A nanobody against a methionine-rich patch of polyhydroxyalkanoic acid synthase

One methionine, set in a loop of the target, lay against four side chains of the starting nanobody at once. Methionine is flexible and greasy, and makes its contacts mainly by close packing. The target was polyhydroxyalkanoic acid synthase from Alphaproteobacteria, possibly just one domain of it. All structures and outcomes here were computed, with a modelled interface deciding each comparison and nothing measured at the bench.

Target sequence: MSNPLVIDIPHKLDRAEVRRRMAAKVGDLPKHIPGGMAEVRSSWPSEDRMNVVVSAMGQDVVCDLDVQDHLVRVSLVLPPLLGMMSGMIEAVVRERGRSVLEDKRKD

Starting nanobody: QVQLQESGGGLVQAGGSLRLSCAASGSTSGIAFRGWYRQAPGKQRELVAVINSRRASYADSVKGRFTISRDNAKNTVYLQMDSLRPEDTAVYYCNAIEESSFPKQYWGQGTQVTVSS

Backbone model:
């Protein structure tokens, strides 16, 4: 088991809006996951912490998302089978996170 | 685009061996990962083995019994399956993934492997 993959996704939103978007978008995760069908379970162990378990390709990936004032810290524990794809997984998570947390009011 | 064609499936007795092949054609230069997945009836498709330019990785259930390899001249990957068990019975799909932040995947049509006791 490799070290956890930690990805910081910056944002310019308040925490309430971040939480709202995360809750609204978690159900869309299966559509964006390589390897075909995926199941997603999610919960909020605290106000600013979200736990997501993605079941895909016969593997479970446990994700911890920590909502902070200026970023969301995503921690993933990848099973060894997926370890060679970690760079691609990080790139996907950064891009999806950027898209979800994009500030659509451009000044 | 990329097309993938599997071959080599069939019926085999437990303890036997099969070799699956996956030939790729088309625009393959961006492919970073080649792999084999399987899906048994009523189950989720699962990753069995994956290979990049340097190494291979395997699901725990097949380690020591299955070997993924590639022949770059033929643009083909193989799955050598030894010591087969009835629980290995599934449709086996080969897969190719372009590495990017928006990965494209390509799938073969699948080949049936049936392991009788």
């Amino acid at each position: 088991m490799s070290n956890p993959l930690v990805i910081d996704i910056p944002h310019k939103l308040d925490r309430a809006e971040v939480r709202r978007r995360m809750a609204a978008k978690v159900g869309d995760l299966p559509k964006h996951i390589p390897g075909g069908m995926a199941e997603v379970r999610s919960s909020w162990p605290s106000e600013d912490r979200m736990n997501v378990v993605v079941s895909a390709m016969g593997q479970d990936v446990v994700c911890d998302l920590d909502v902070q004032d200026h970023l969301v810290r995503v921690s993933l524990v990848l099973p060894p089978l997926l370890g060679m794809m970690s760079g691609m997984i990080e790139a996907v998570v950064r891009e999806r996170g950027r898209s979800v947390l994009e500030d659509k009011r451009k000044d | 685009q990329v097309q993938l064609q599997e071959s080599g499936g069939g019926l085999v007795q437990a303890g036997g061996s099969l070799r699956l092949s996956c030939a790729a054609s088309g625009s393959t230069s961006g492919i970073a990962f080649r792999g084999w997945y399987r899906q048994a009836p009523g189950k989720q498709r699962e990753l069995v083995a994956v290979i990049n330019s340097r190494r291979a990785s395997y699901a725990d259930s097949v380690k020591g019994r299955f070997t993924i390899s590639r022949d770059n001249a033929k643009n083909t990957v193989y799955l050598q399956m030894d010591s087969l068990r009835p629980e290995d019975t599934a449709v086996y799909y080969c897969n190719a993934i372009e590495e990017s932040s928006f990965p494209k995947q390509y799938w073969g049509q699948g080949t049936q492997v049936t392991v009788s006791s």

Numbering runs sequentially along each chain, with no antibody scheme. That methionine was target M84, contacted by binder F33 in CDR1 and V50, N52 and R55 in CDR2. F33 also reached target M85 and M88, while CDR3 lay along the helix bearing M88, A91, V92 and E95. The binder's framework met a loop at target M57, and binder Q105 and W107 met another at target P34 and G35. Each candidate carried substitutions in the binder and was compared with the incumbent, the best design so far, which was initially the starting nanobody.

The first candidate combined R55V and A56F in CDR2, and predicted binding was much weaker. R55 had packed against target M84, which A56 only grazed. Valine lacks arginine's reach and phenylalanine needs far more room than alanine, but with no reliable pose for the candidate, neither could be singled out.

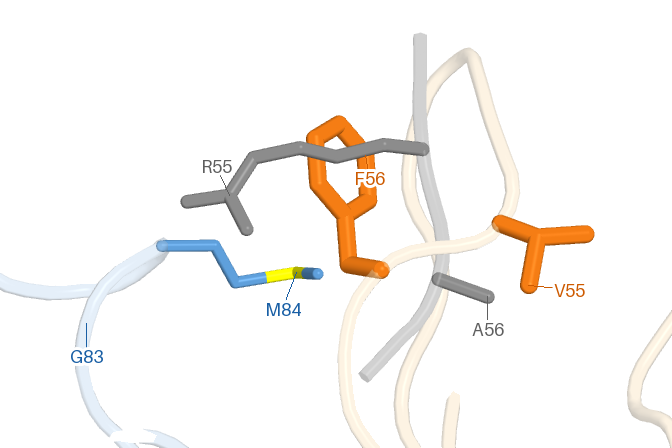
R55V and A56F, laid onto the earlier pose near target G83 and M84, with old side chains gray, new ones orange and target residues blue. In every panel, a dashed line is a polar contact in that particular model; the text goes by what most predictions agree on, which may be fewer bonds.

V50T in CDR2 with S101F in CDR3 also weakened predicted binding greatly. V50 had rested on target M84 and M85, and S101 on target A91 and E95. The model could not place this candidate with confidence, so a hydroxyl among methionines and a ring crowding the helix remained possible causes only.

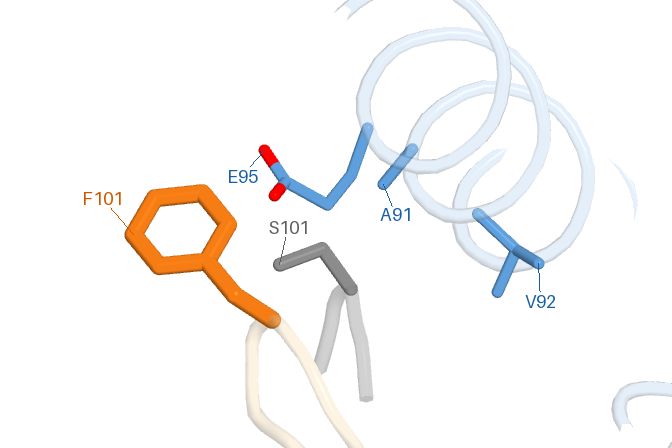
S101F, laid onto the earlier pose beside target A91, V92 and E95.

S57N in CDR2 left predicted binding about the same. Serine had packed on target L81. Asparagine kept that contact, reached target M84 and formed a hydrogen bond to the backbone of target P80. A new hydrogen bond may merely replace one made with water, and the incumbent stayed.

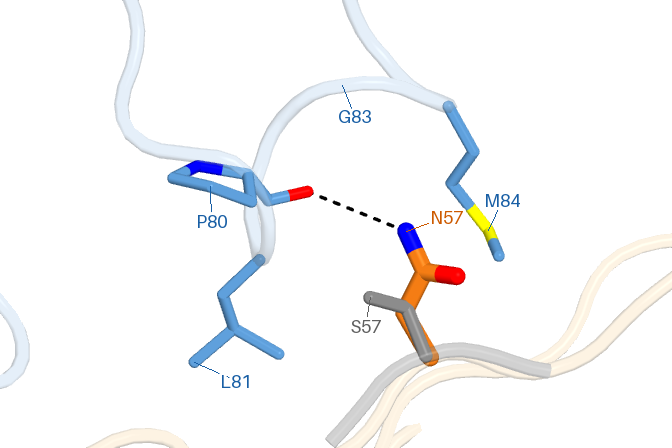
S57N with target P80, L81, G83 and M84.

With I97L and S100R in CDR3, predicted binding fell sharply. I97 had packed on target M88, while S100 skimmed target M88 and V92. Leucine branches differently and arginine brings bulk and charge, but no dependable pose emerged to show which mattered.

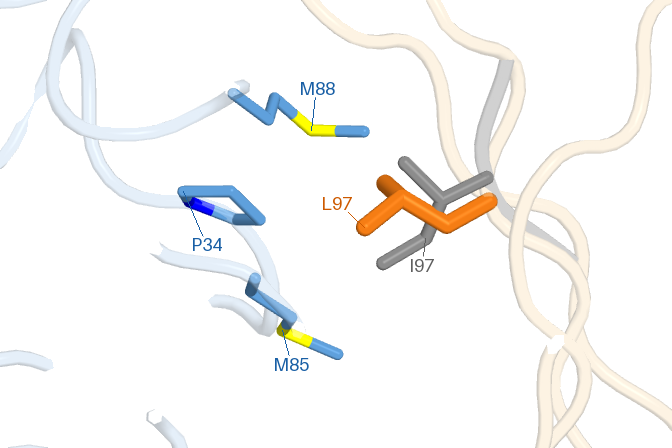
I97L with target P34, M85 and M88.

The next candidate carried F33Y, V50P and S101P, and predicted binding was stronger. Y33 kept the ring's contacts with target M84, M85 and M88. P50 packed on target L81 and M84, where valine had met M84 and M85, and P101 kept serine's contacts with target A91 and E95. Proline offers a compact nonpolar surface and restricts the backbone, which may have suited these spots. This candidate became the incumbent, with all three substitutions.

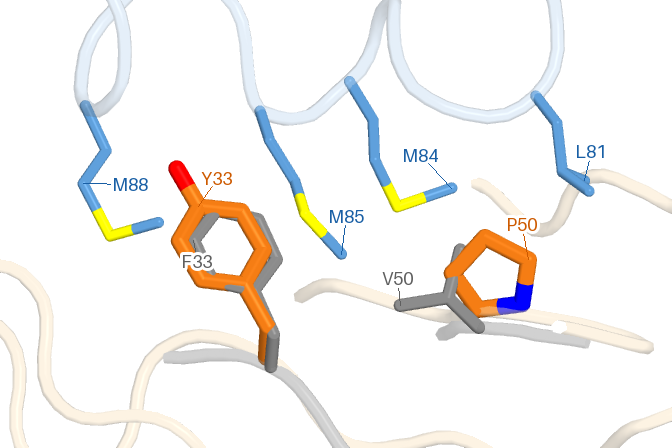
F33Y and V50P with target L81, M84, M85 and M88.

Reverting one of them, Y33F, made no appreciable difference to predicted binding. Both rings packed on the same three target methionines. The hydroxyl therefore seemed dispensable, which pointed to one or both prolines as the source of the earlier gain. The incumbent kept Y33.

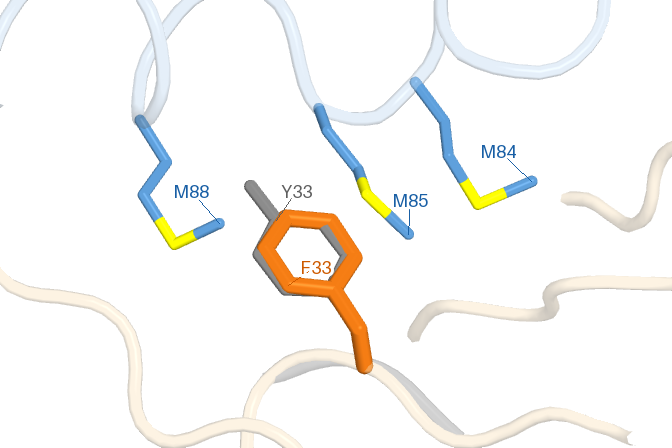
Y33F with target M84, M85 and M88.

S100A gave weaker predicted binding. Serine had brushed target M88 and V92, and alanine brushed M88 and A91. Binder Y33 gained a hydrogen bond to the backbone of target M84, but neighboring P101 lost its packing on target A91 and E95. Serine may thus have helped shape CDR3 while hardly touching the target itself.

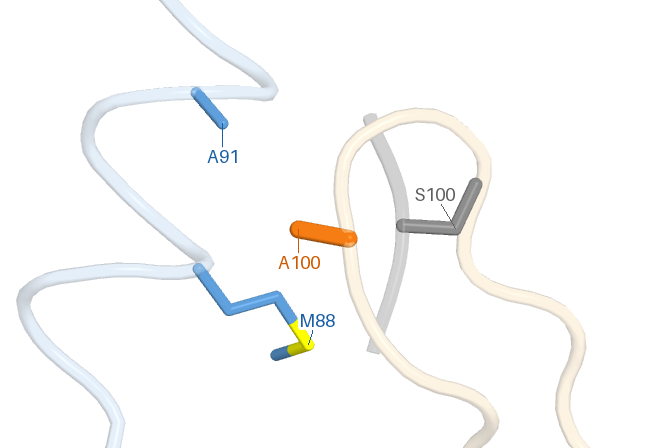
S100A with target M88 and A91.

Predicted binding was also weaker for N52R with S57H. N52 had packed on target M84, which arginine scarcely reached, and binder R55 lost its hold on that methionine too. H57 packed on target L81 and M84, which serine had only skirted in this incumbent, but that apparently did not compensate.

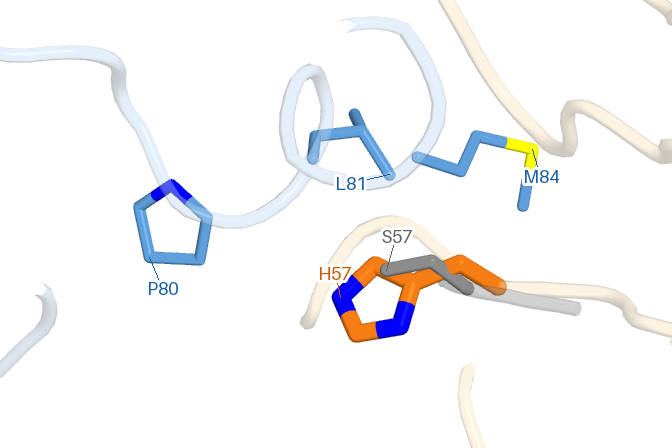
S57H with target P80, L81 and M84.

R55Y, S100F and Q105F together made predicted binding far weaker. R55 had lain against target M84, S100 lightly against the target helix, and Q105 against target P34. Three new aromatic rings may have been too bulky even for this greasy surface, though the pose was too uncertain to tell.

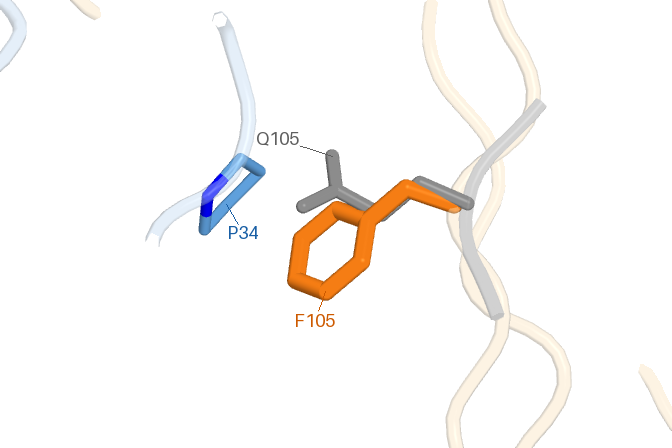
Q105F, laid onto the earlier pose beside target P34.

A56K left predicted binding essentially unchanged. Lysine, like alanine, made only glancing contact with target M84, presumably leaving its charge in solvent. The substitution was not kept.

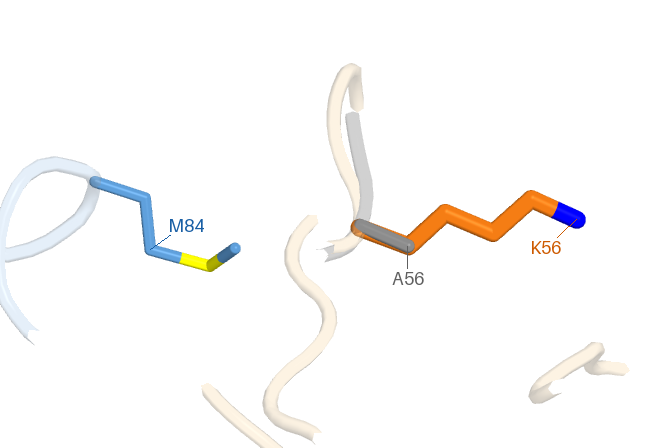
A56K with target M84.

For N52S with S100Q, predicted binding was much weaker. Shortening residue 52 could have cost its packing on target M84, and replacing S100, at the fringe of target M88 and V92, could have disturbed CDR3. Without a trustworthy pose, both explanations stayed tentative.

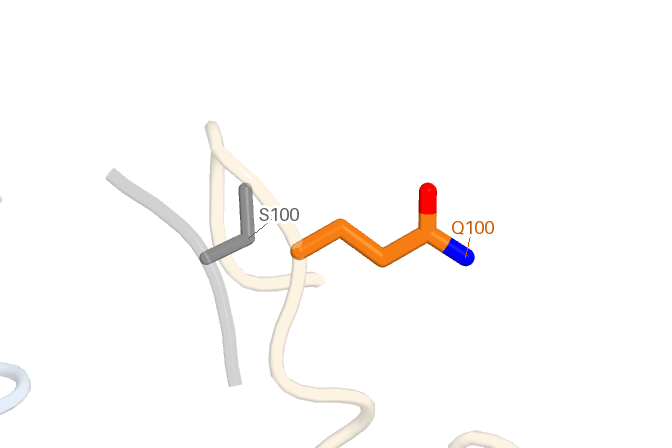
S100Q, laid onto the earlier pose, with no target residue close enough to be drawn.

Y33S alone caused a large drop in predicted binding. Tyrosine had spanned target M84, M85 and M88, and with serine the model no longer settled on a pose. Aromatic faces pack well against methionine, and a hydroxyl without the ring probably left that cluster uncovered.

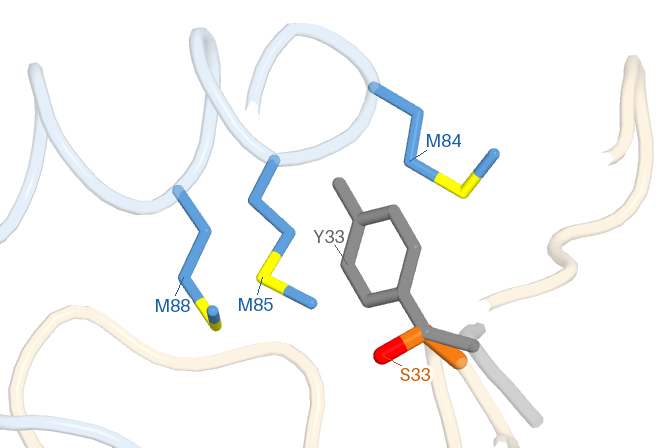
Y33S with target M84, M85 and M88.

S100K with P101D weakened predicted binding. Neither new residue held a steady contact, so proline's packing on target A91 and E95 was gone, and binder Y33 also lost target M84. Aspartate may have been repelled by E95, although the lysine could equally have unsettled the loop.

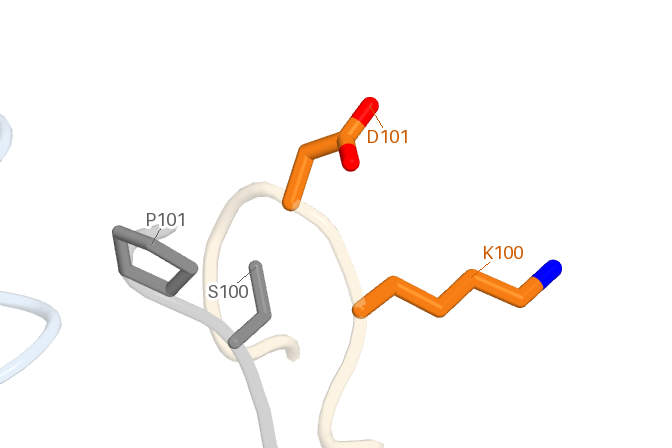
P101D and S100K, with the old binder laid onto the new pose and no target residue close enough to be drawn.

Combining P50V, S57D and I97V made predicted binding much weaker. Residue 50 kept target M84 but lost L81, and the shorter residue 97 kept target M88 but lost M85. D57 now packed on target L81, placing a charge against a leucine. Thinner nonpolar packing was a plausible cause, but no substitution was isolated.

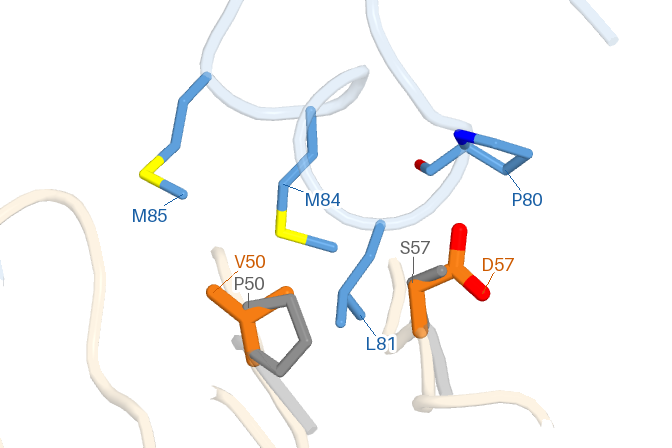
P50V and S57D with target P80, L81, M84 and M85.

With Y58V in CDR2, predicted binding held about level. Either side chain made only marginal contact with target L81. Binder Y33 lost its packing on target M84 at no evident cost, so that one contact was not decisive. The incumbent stayed.

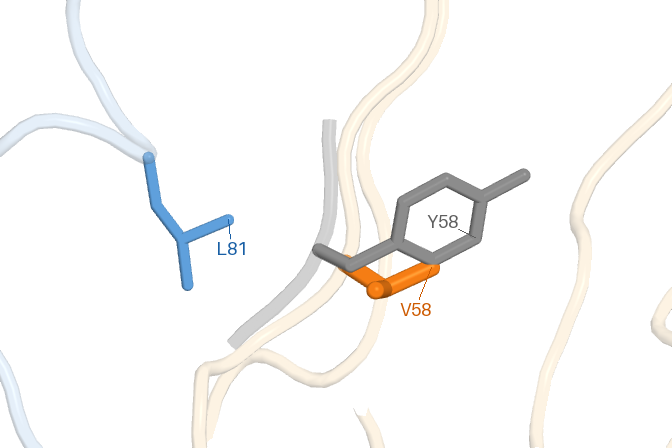
Y58V with target L81.

Y58F with F102V lowered predicted binding steeply. F58 remained at the margin of target L81, but V102 in CDR3 lost the packing that phenylalanine had made on target E95. The pose shifted, and binder Y33 lost target M84. Since position 58 had tolerated a larger change, F102V was the likelier cause.

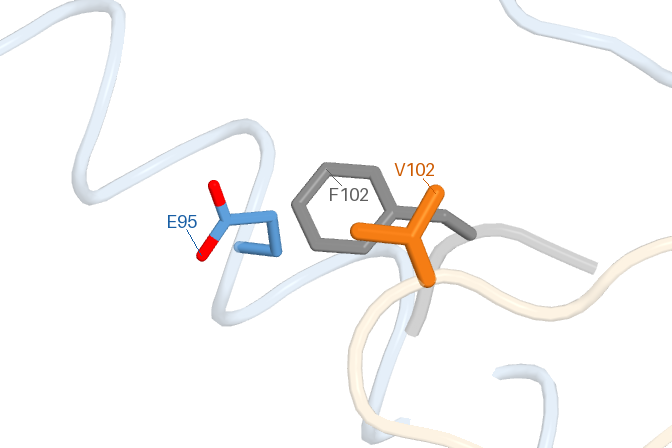
F102V with target E95.

Q105V in CDR3 strengthened predicted binding. Both side chains packed on target P34, so the contacts alone did not explain the gain. A compact nonpolar valine may suit a proline ring better than a flexible polar glutamine does. This candidate became the incumbent.

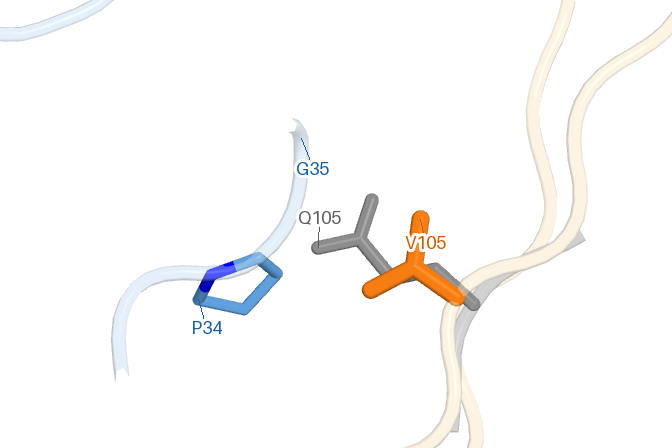
Q105V with target P34 and G35.

Under Y33W, predicted binding was far weaker. Tryptophan still packed on target M84, M85 and M88, so no lost partner accounted for it. Taken with phenylalanine and serine, the result suggested a space that needed an aromatic ring but fitted a double ring poorly.

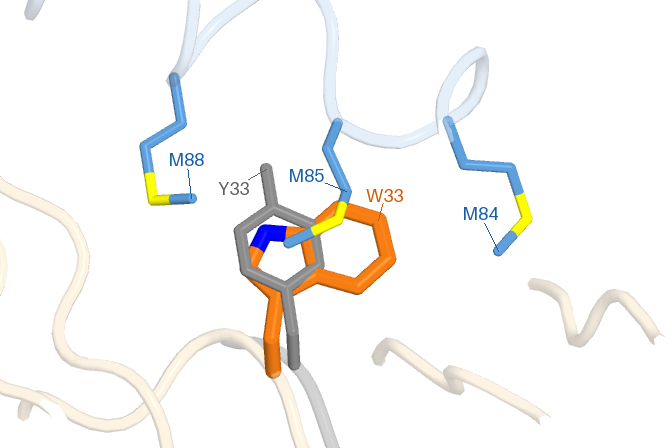
Y33W with target M84, M85 and M88.

A59K in CDR2 with E99A in CDR3 gave stronger predicted binding. Lysine, like alanine, hardly touched target L81. E99 had only grazed target M88 in the incumbent, whereas A99 packed on it. Binder I97 packed on target M85, and Y33 gained a hydrogen bond to the backbone of target M84. Removing a charge beside M88 may have let the surfaces close, although the lysine's share was unknown. Both substitutions were kept.

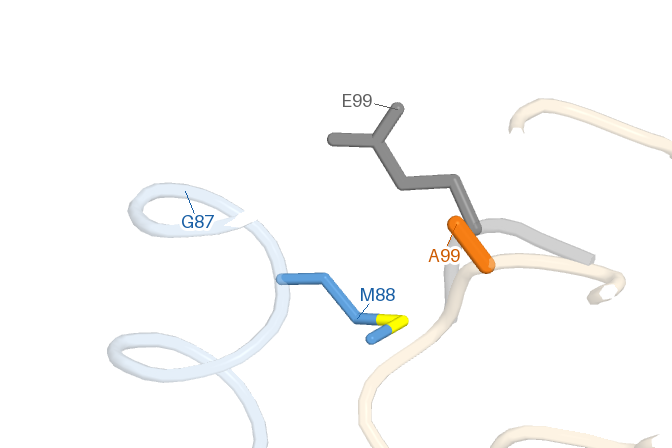
E99A with target G87 and M88.

That candidate was the best overall, carrying F33Y, V50P, A59K, E99A, S101P and Q105V. Its predicted binding was much stronger than the starting nanobody's, and its interface was modelled with confidence.

Final nanobody: QVQLQESGGGLVQAGGSLRLSCAASGSTSGIAYRGWYRQAPGKQRELVAPINSRRASYKDSVKGRFTISRDNAKNTVYLQMDSLRPEDTAVYYCNAIEASPFPKVYWGQGTQVTVSS

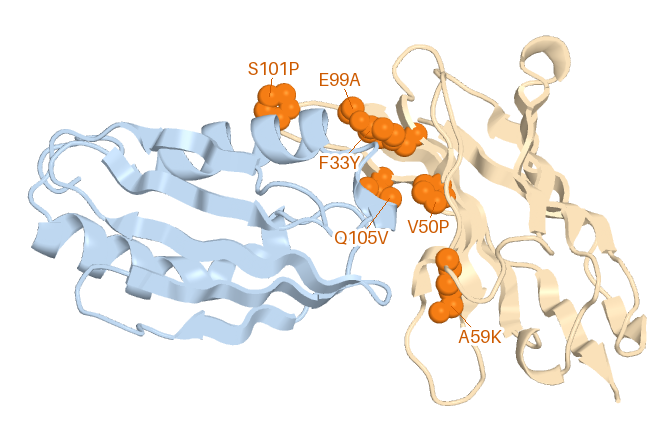
The final complex, with the target pale blue, the binder pale orange and side chains that differ from the start as orange spheres.

For this target, the predictions favor close, mostly nonpolar packing over M84, M85 and M88. Binder position 33 carried the center and needed a single aromatic ring, tyrosine or phenylalanine. Around it, the best design placed P50 on target L81 and M84, N52 and R55 on M84, and I97 and a small uncharged A99 on M88. Along the target helix, the predictions favor binder S100 followed by P101, F102 and P103, and against target P34 they favor valine at 105. Framework Y37, L47 and W107 met target M57, L47 through a backbone hydrogen bond, but these were never varied.

The predictions argue against serine or tryptophan at binder position 33 and against replacing S100. They also argue against changing 52, 55, 97 or 102, or putting a bulky or acidic residue at 101, though that evidence came only from combined substitutions. Peripheral positions 56, 57 and 58 each tolerated a lone substitution without benefit, so extra contacts at the rim seemed to matter less than a well-fitted center.